Interviewer: An arginine stands out on the helical site of this target, a DUF1232 domain-containing protein from Flexivirga. The binder is a nanobody, numbered sequentially rather than by an antibody scheme.

Target: MGDAIEGIGLARLLASASFRRSREVAAQLAGDAAGLRQLLADVERKVFAVGSLTSSPRGVHVDIAGAMVEAHLEELTEPGLTAERRAVLTSDPRPRVVIAALHYLVTERDVVPDWLPTGHLDDLLVLQWASDVARGDLPLV

Starting nanobody: QVQLQESGGGLVQAGGSLRLSCAASGSDFSRDPMGWYRQAPGKQREFVAISDNGPRYYAGSVKGRFTISRDNAKNTVYLQMNSLEPEDTAVYYCNVLKNNVLYWGQGTQVTVSA

Co-folded model of the target and the binder:
């Protein structure tokens, strides 16, 4: 269907209470290396449990998001990281939006049950958006 | 027009190593995510590793054993596979995501004997 229809649906998802909770969690996780490692483990478990994520063309965005979080983790755990650099990393909104999207994926809050054919479309749309924002292909706002 | 060609597969004993290559043509892919996926008989295609022009990520089952790397001058992505196990036996596919279109290679067989 057209991009305008997906854009309207995406705007509602991004404004939802569920995604706002994920953004709040992402703000807490942005400086928490152990918490981020657990998030990535939860993502891998979710992908294994839901076969449609692994077989979907949009499912590659889960893997792209994983790469972005891993890069963020590598910076957070770099030997010699200064307090100033750490503060910059943890306040950066681009990693936060990716972390939020992954948290949204692994959360069992879904209004649409995961076992329905469309049960993951909202998660994948959010992930694609977050990936595009973090890569600089779309604006943050 | 976009074409991906994997190479470097083969038969190797457990504990051995292989290096897979994926040559991409038809565009400049230096800014596009490229990855490796695999499919064993009777199983779904699964994620192995991805490189997004710097950021890299690995499936838990291969982390520490496999390394993804890129040579943007050659439009080529590599997968170095060390400490191979029989469970790594699969057809390995490379892909690239460009302009929201996912392109796949034809696959290369990796067989790890006990």

Where does that arginine fit in?

Designer: The target's Arg135 forms a salt bridge with the binder's Asp52, beside a helix carrying the target's Asp63, Ile64, Ala67 and Glu70. All structures and binding effects here are computed, not measured.

Interviewer: The first candidate changes the binder's CDR2 loop: arginine 56 to leucine and tyrosine 57 to asparagine. What happens?

Designer: It comes out far behind in the prediction. Tyr57 originally lies against the target's Asp63, Gly66 and Ala67, while Arg56 only grazes the helix. The model cannot place this candidate reliably, so neither replacement can be singled out.

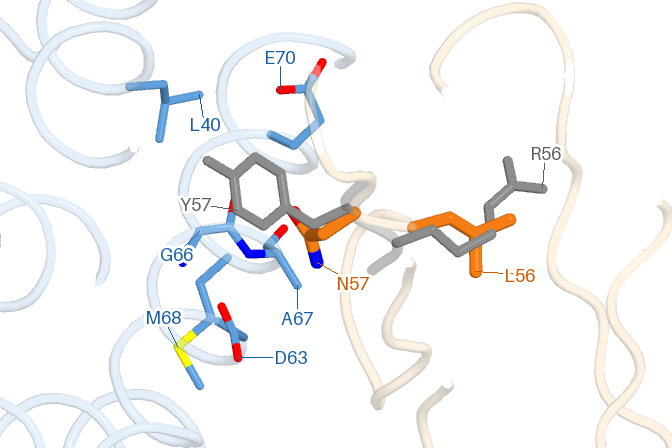
Tyrosine 57 to asparagine and arginine 56 to leucine, overlaid on the earlier pose near the target's Gly66, Ala67 and Glu70, with old side chains gray, new ones orange and target residues blue. The close-ups each come from a single predicted structure, whose polar contacts are dashed; a bond that most other predictions lack is treated as absent in the text.

Interviewer: And asparagine 53 to glycine with tyrosine 57 to arginine?

Designer: Predicted binding is stronger, and this becomes the working design. Position 53 makes no lasting contact either way. Arg57 still covers the target's Gly66 and Ala67, reaches Glu70 and hydrogen-bonds to Leu40's backbone. A long, positive side chain plausibly suits this acidic neighborhood, though the glycine may contribute.

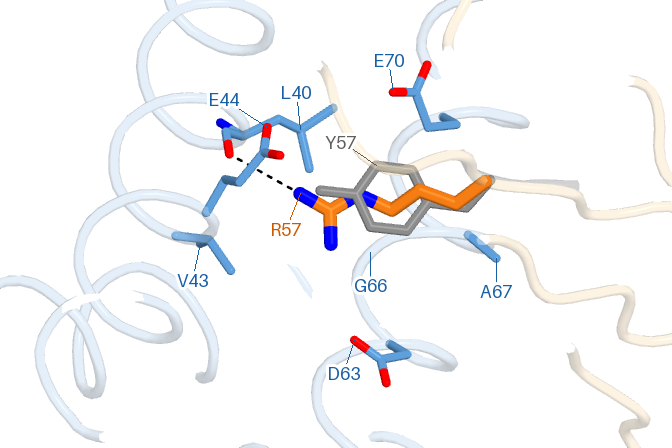
Tyrosine 57 to arginine, near the target's Leu40, Glu44 and Glu70.

Interviewer: What about aspartate 52 to phenylalanine, with leucine 102 to tyrosine in CDR3?

Designer: The prediction is essentially level, so neither is kept. Phe52 trades the salt bridge for contact with the target's Met68 and Arg135. Tyr102 still covers the target's Pro57 and Val60, adding Arg58 and a hydrogen bond to His61. Gains and losses may cancel.

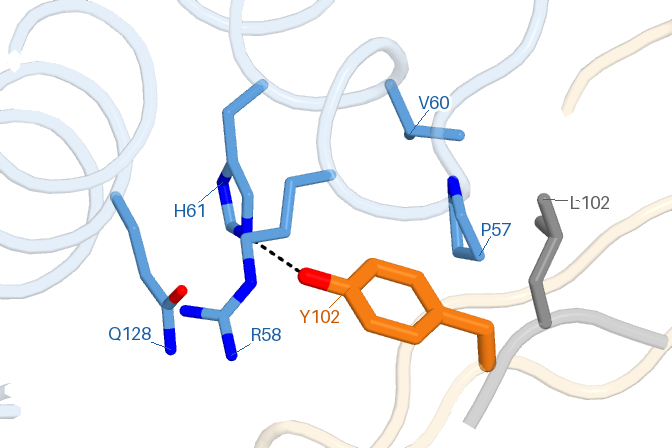
Leucine 102 to tyrosine, beside the target's Pro57, Val60 and His61.

Interviewer: Isoleucine 50 to phenylalanine, with asparagine 100 to histidine?

Designer: By the model, that is far less likely to bind. Position 50 moves from the target's Asp63 to Ile64, and position 100 switches its hydrogen bond from the target's His61 to Gln128. The binder's Pro55 and Arg57 each lose a contact, suggesting that the bulkier pair unsettles CDR2.

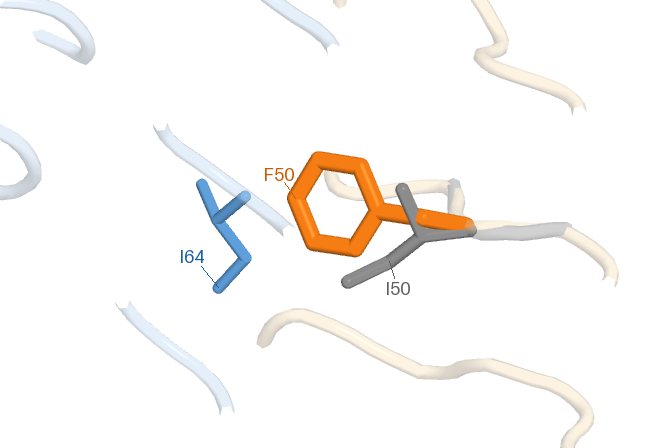
Isoleucine 50 to phenylalanine by the target's Ile64, with the old binder overlaid on the new pose.

Interviewer: Arginine 57 to isoleucine, alone?

Designer: Predicted binding is much weaker, with no dependable pose. A short, branched, nonpolar side chain cannot supply arginine's hydrogen bond and probably cannot reach the target's Glu70.

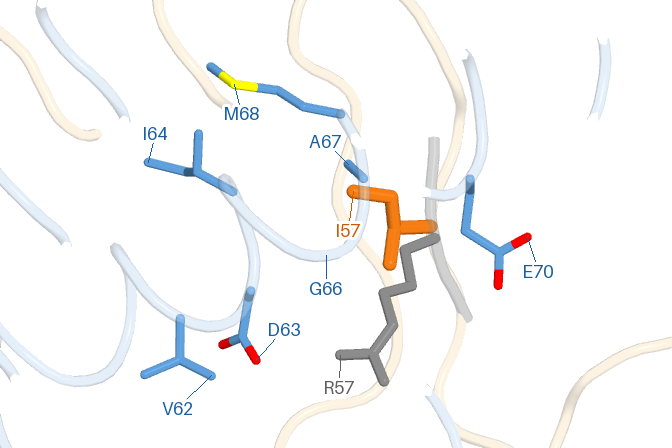
Arginine 57 to isoleucine, overlaid on the earlier pose near the target's Gly66, Ala67 and Glu70.

Interviewer: How about tyrosine 58 to threonine and valine 101 to threonine?

Designer: That pair comes out ahead in the prediction and joins the working design. Neither old residue touches the target consistently, and of the new ones only Thr58 brushes it, at Glu44. The benefit may be indirect: the binder's Ile50 regains the target's Ile64, and Arg57 exchanges its backbone hydrogen bond for a salt bridge with the target's Glu44.

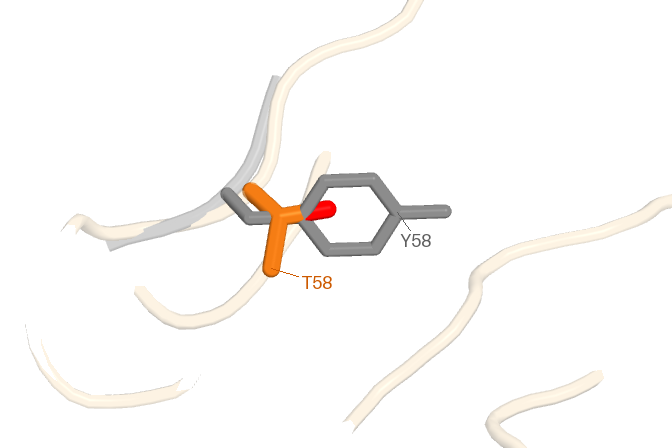
Tyrosine 58 to threonine, with no target residue near enough to draw.

Interviewer: Arginine 31 to histidine in CDR1, with arginine 57 to tyrosine?

Designer: The candidate falls far behind in the prediction. Position 31 keeps its backbone hydrogen bond to the target's Arg135. Tyr57, however, touches only the target's Ala67 and loses the Glu44 salt bridge, making it the likelier cause, though both changed together.

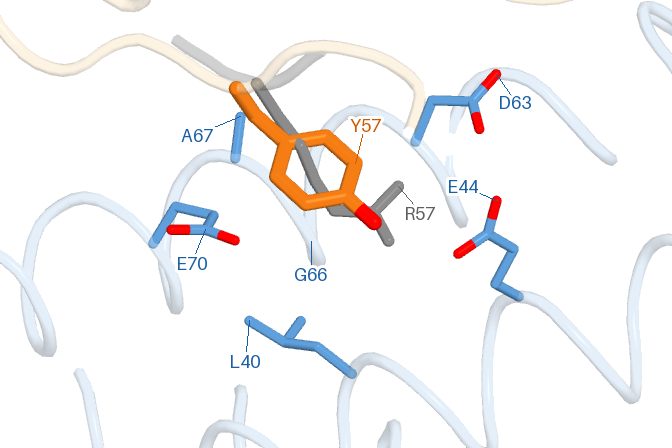
Arginine 57 to tyrosine, near the target's Glu44, Ala67 and Glu70.

Interviewer: Just asparagine 100 to leucine?

Designer: Predicted binding weakens. In the working design, Asn100 hydrogen-bonds to the target's Gln128. Leucine is similar in size but lacks the amide and only skims Gln128, so that polar contact seems useful.

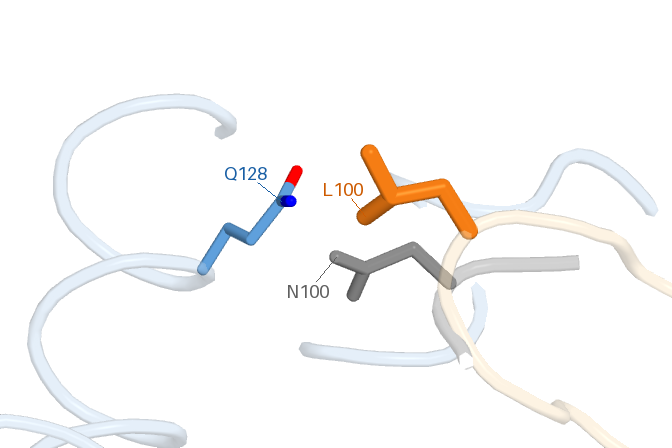
Asparagine 100 to leucine, beside the target's Gln128.

Interviewer: Aspartate 52 to asparagine, plus asparagine 100 to threonine?

Designer: The model makes this one less likely to bind. The salt bridge to the target's Arg135 and the hydrogen bond to its Gln128 both give way to glancing contacts. Either loss could matter, since nothing substantial compensates.

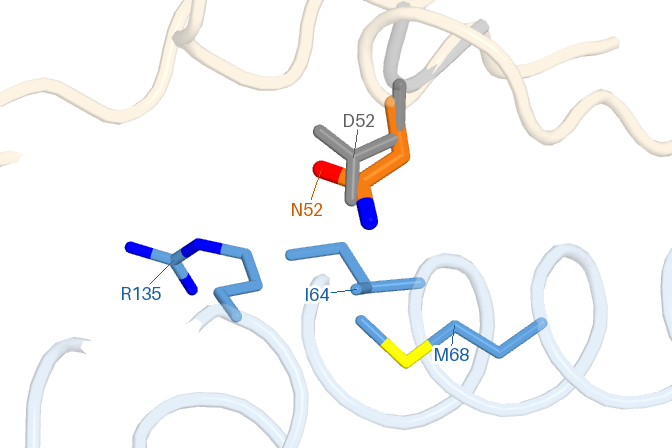
Aspartate 52 to asparagine, near the target's Ile64, Met68 and Arg135.

Interviewer: Arginine 57 to lysine and leucine 102 to phenylalanine?

Designer: Predicted binding drops sharply. Phe102 extends leucine's contact from the target's Val60 to Pro57 and Arg58. Lys57 stays against the helix but misses the target's Glu44. Charge alone may be insufficient without arginine's longer reach and broad guanidinium group, although phenylalanine could share responsibility.

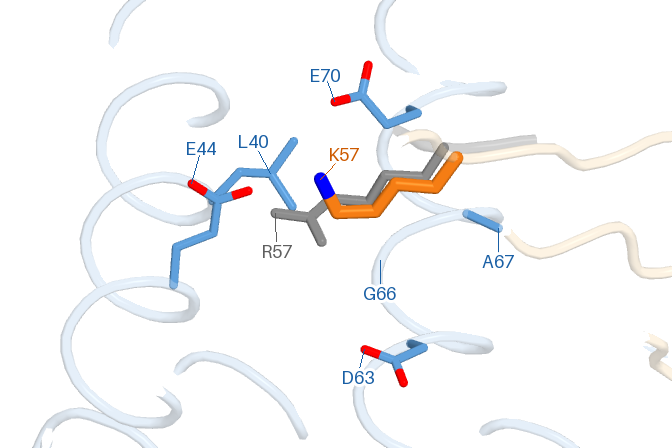
Arginine 57 to lysine, near the target's Glu44, Gly66 and Glu70.

Interviewer: In CDR1, what of arginine 31 to serine with proline 33 to arginine?

Designer: They land far behind in the prediction. Ser31 preserves the backbone hydrogen bond. Arg33 retains proline's contacts with the target's Ile64 and Arg135, adding a salt bridge to Asp132 and a hydrogen bond to Ser131's backbone. But it brings positive charge close to Arg135, and that repulsion, or the loss of proline's rigidity, may outweigh the additions.

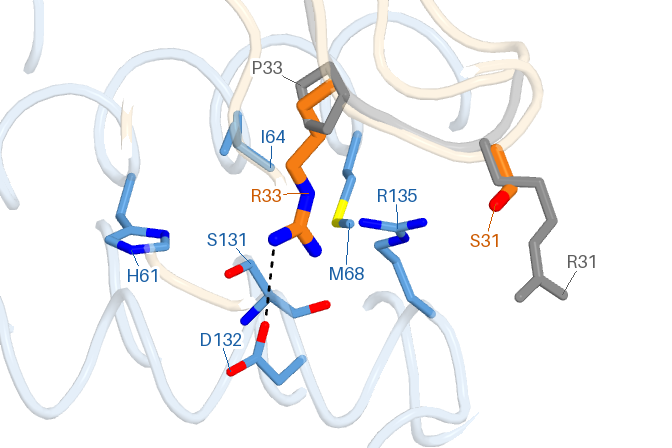
Proline 33 to arginine and arginine 31 to serine, near the target's Ile64, Asp132 and Arg135.

Interviewer: Proline 55 to valine?

Designer: It trails the working design in the prediction. Both residues rest against the target's Ala67 and Ala71, but the binder's Arg57 loses contact with the target's Glu70. Proline's ring perhaps holds the loop in a helpful shape.

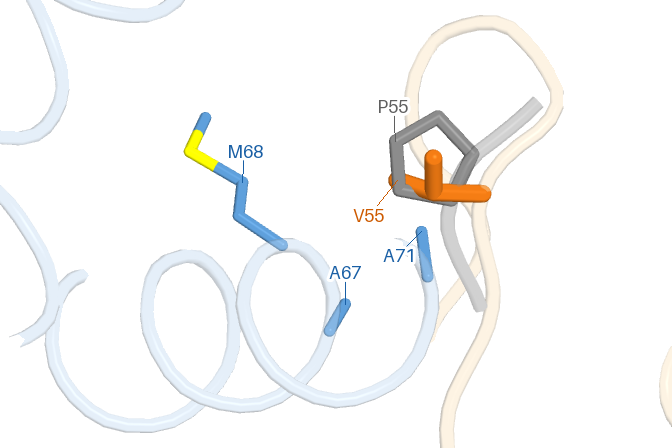
Proline 55 to valine, beside the target's Ala67, Met68 and Ala71.

Interviewer: Alanine 59 to isoleucine?

Designer: Binding is predicted to be much weaker. Alanine sits lightly by the target's Glu44, whereas isoleucine finds no stable contact and the pose shifts, breaking the binder's Asp52 salt bridge. The extra bulk seems hard to accommodate.

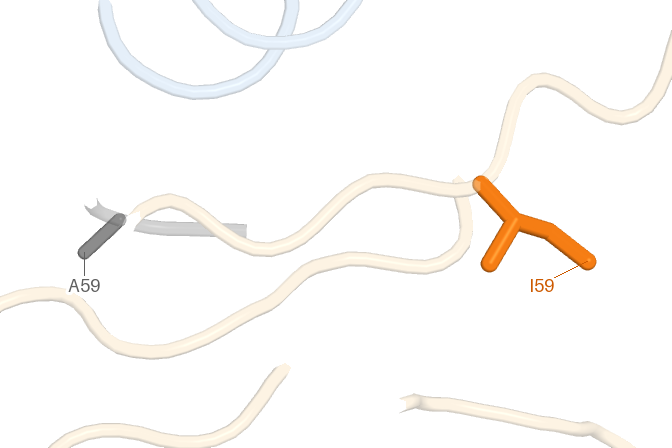
Alanine 59 to isoleucine, with the old binder overlaid on the new pose and no target residue near enough to draw.

Interviewer: Isoleucine 50 to lysine?

Designer: This is much less likely to bind, by the model, which settles on no clear pose. Ile50 nestles against the target's Asp63 and Ile64. Despite that nearby acid, the spot appears to need compact nonpolar packing more than a positive charge.

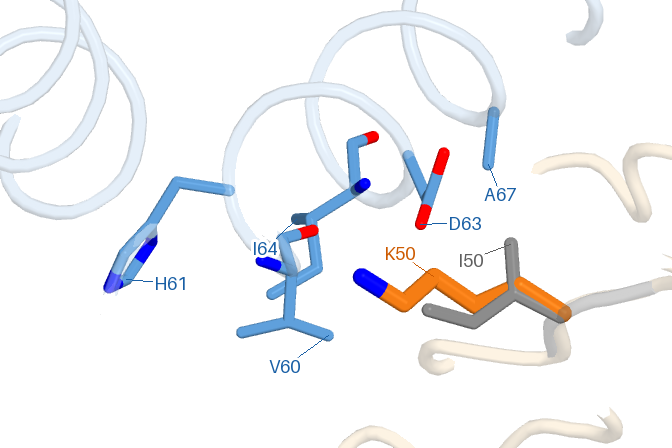
Isoleucine 50 to lysine, overlaid on the earlier pose near the target's Asp63 and Ile64.

Interviewer: Aspartate 52 to valine?

Designer: It moves ahead in the prediction and enters the working design. The salt bridge disappears, as does the backbone hydrogen bond from the binder's Arg31, but valine fits against the target's Ile64 and Arg135. Arginine has a hydrocarbon stem, and covering that may be worth more than pairing with its charge, which requires shedding water.

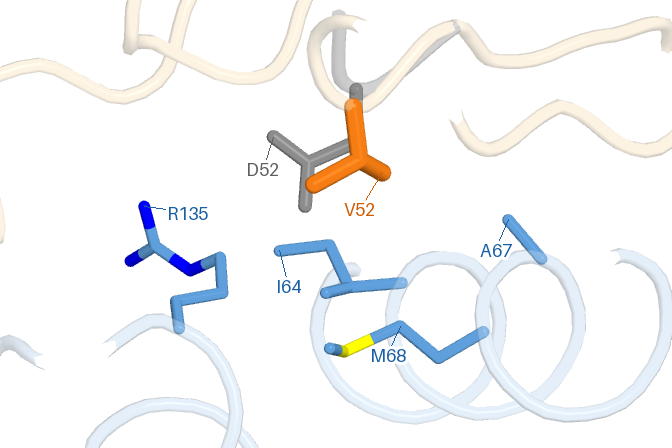
Aspartate 52 to valine, beside the target's Ile64 and Arg135.

Interviewer: Valine 52 to tryptophan, with alanine 59 to asparagine?

Designer: Predicted binding is far weaker. Trp52 adds the target's Met68 to valine's contacts, and Asn59 hydrogen-bonds to its Glu44. Yet the binder's Ile50 and Pro55 lose the target's Ile64 and Met68, respectively. Either larger side chain might be displacing its neighbors.

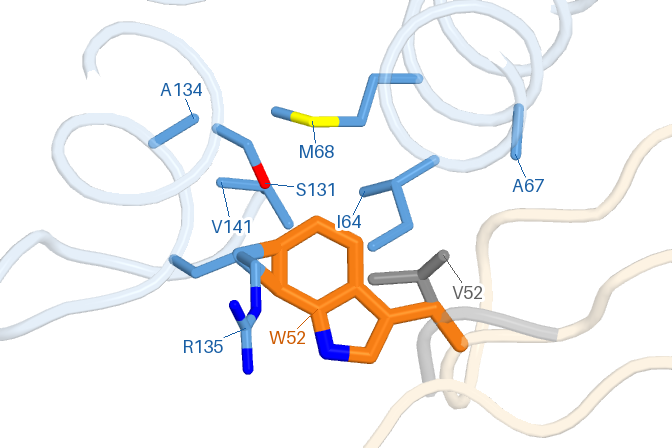
Valine 52 to tryptophan, near the target's Ile64, Met68 and Arg135.

Interviewer: Which design is best overall?

Designer: The one carrying Val52, Gly53, Arg57, Thr58 and Thr101. It is far ahead of the start in the prediction, with a confidently modelled interface.

Final nanobody: QVQLQESGGGLVQAGGSLRLSCAASGSDFSRDPMGWYRQAPGKQREFVAISVGGPRRTAGSVKGRFTISRDNAKNTVYLQMNSLEPEDTAVYYCNVLKNNTLYWGQGTQVTVSA

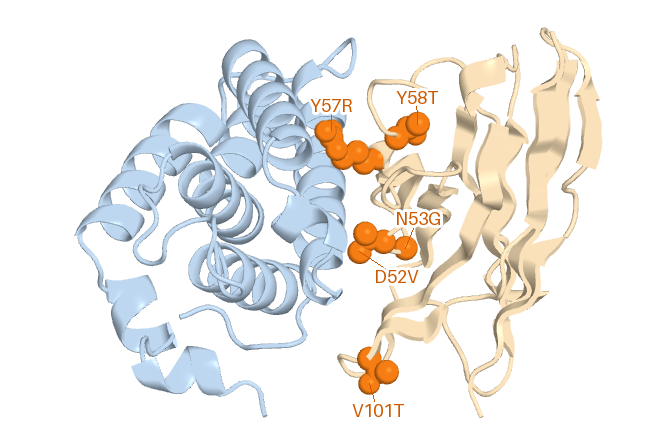
The final complex, with the target pale blue, the binder pale orange and side chains that differ from the start as orange spheres.

Interviewer: So what does this target want from a binder?

Designer: The predictions favor arginine at binder position 57, lying across the target's Gly66 and Ala67 and pairing with Glu44 and Glu70. They favor compact nonpolar residues, the binder's Pro33, Ile50 and Val52, around the target's Ile64, with Pro55 over its Ala67 and Ala71. The binder's Tyr37 and Phe47 meet the target's Asp63, Lys63 pairs with the target's Glu70, and Leu97 and Leu102 cover the target's Val60. Asparagine is preferred at binder position 100, although its hydrogen bond is absent from the final model. The predictions argue against charge at 50, bulk at 59 and, less certainly, large rings at 50 or 52 and positive charge beside the target's Arg135. New contacts seem to help little when they disturb existing ones.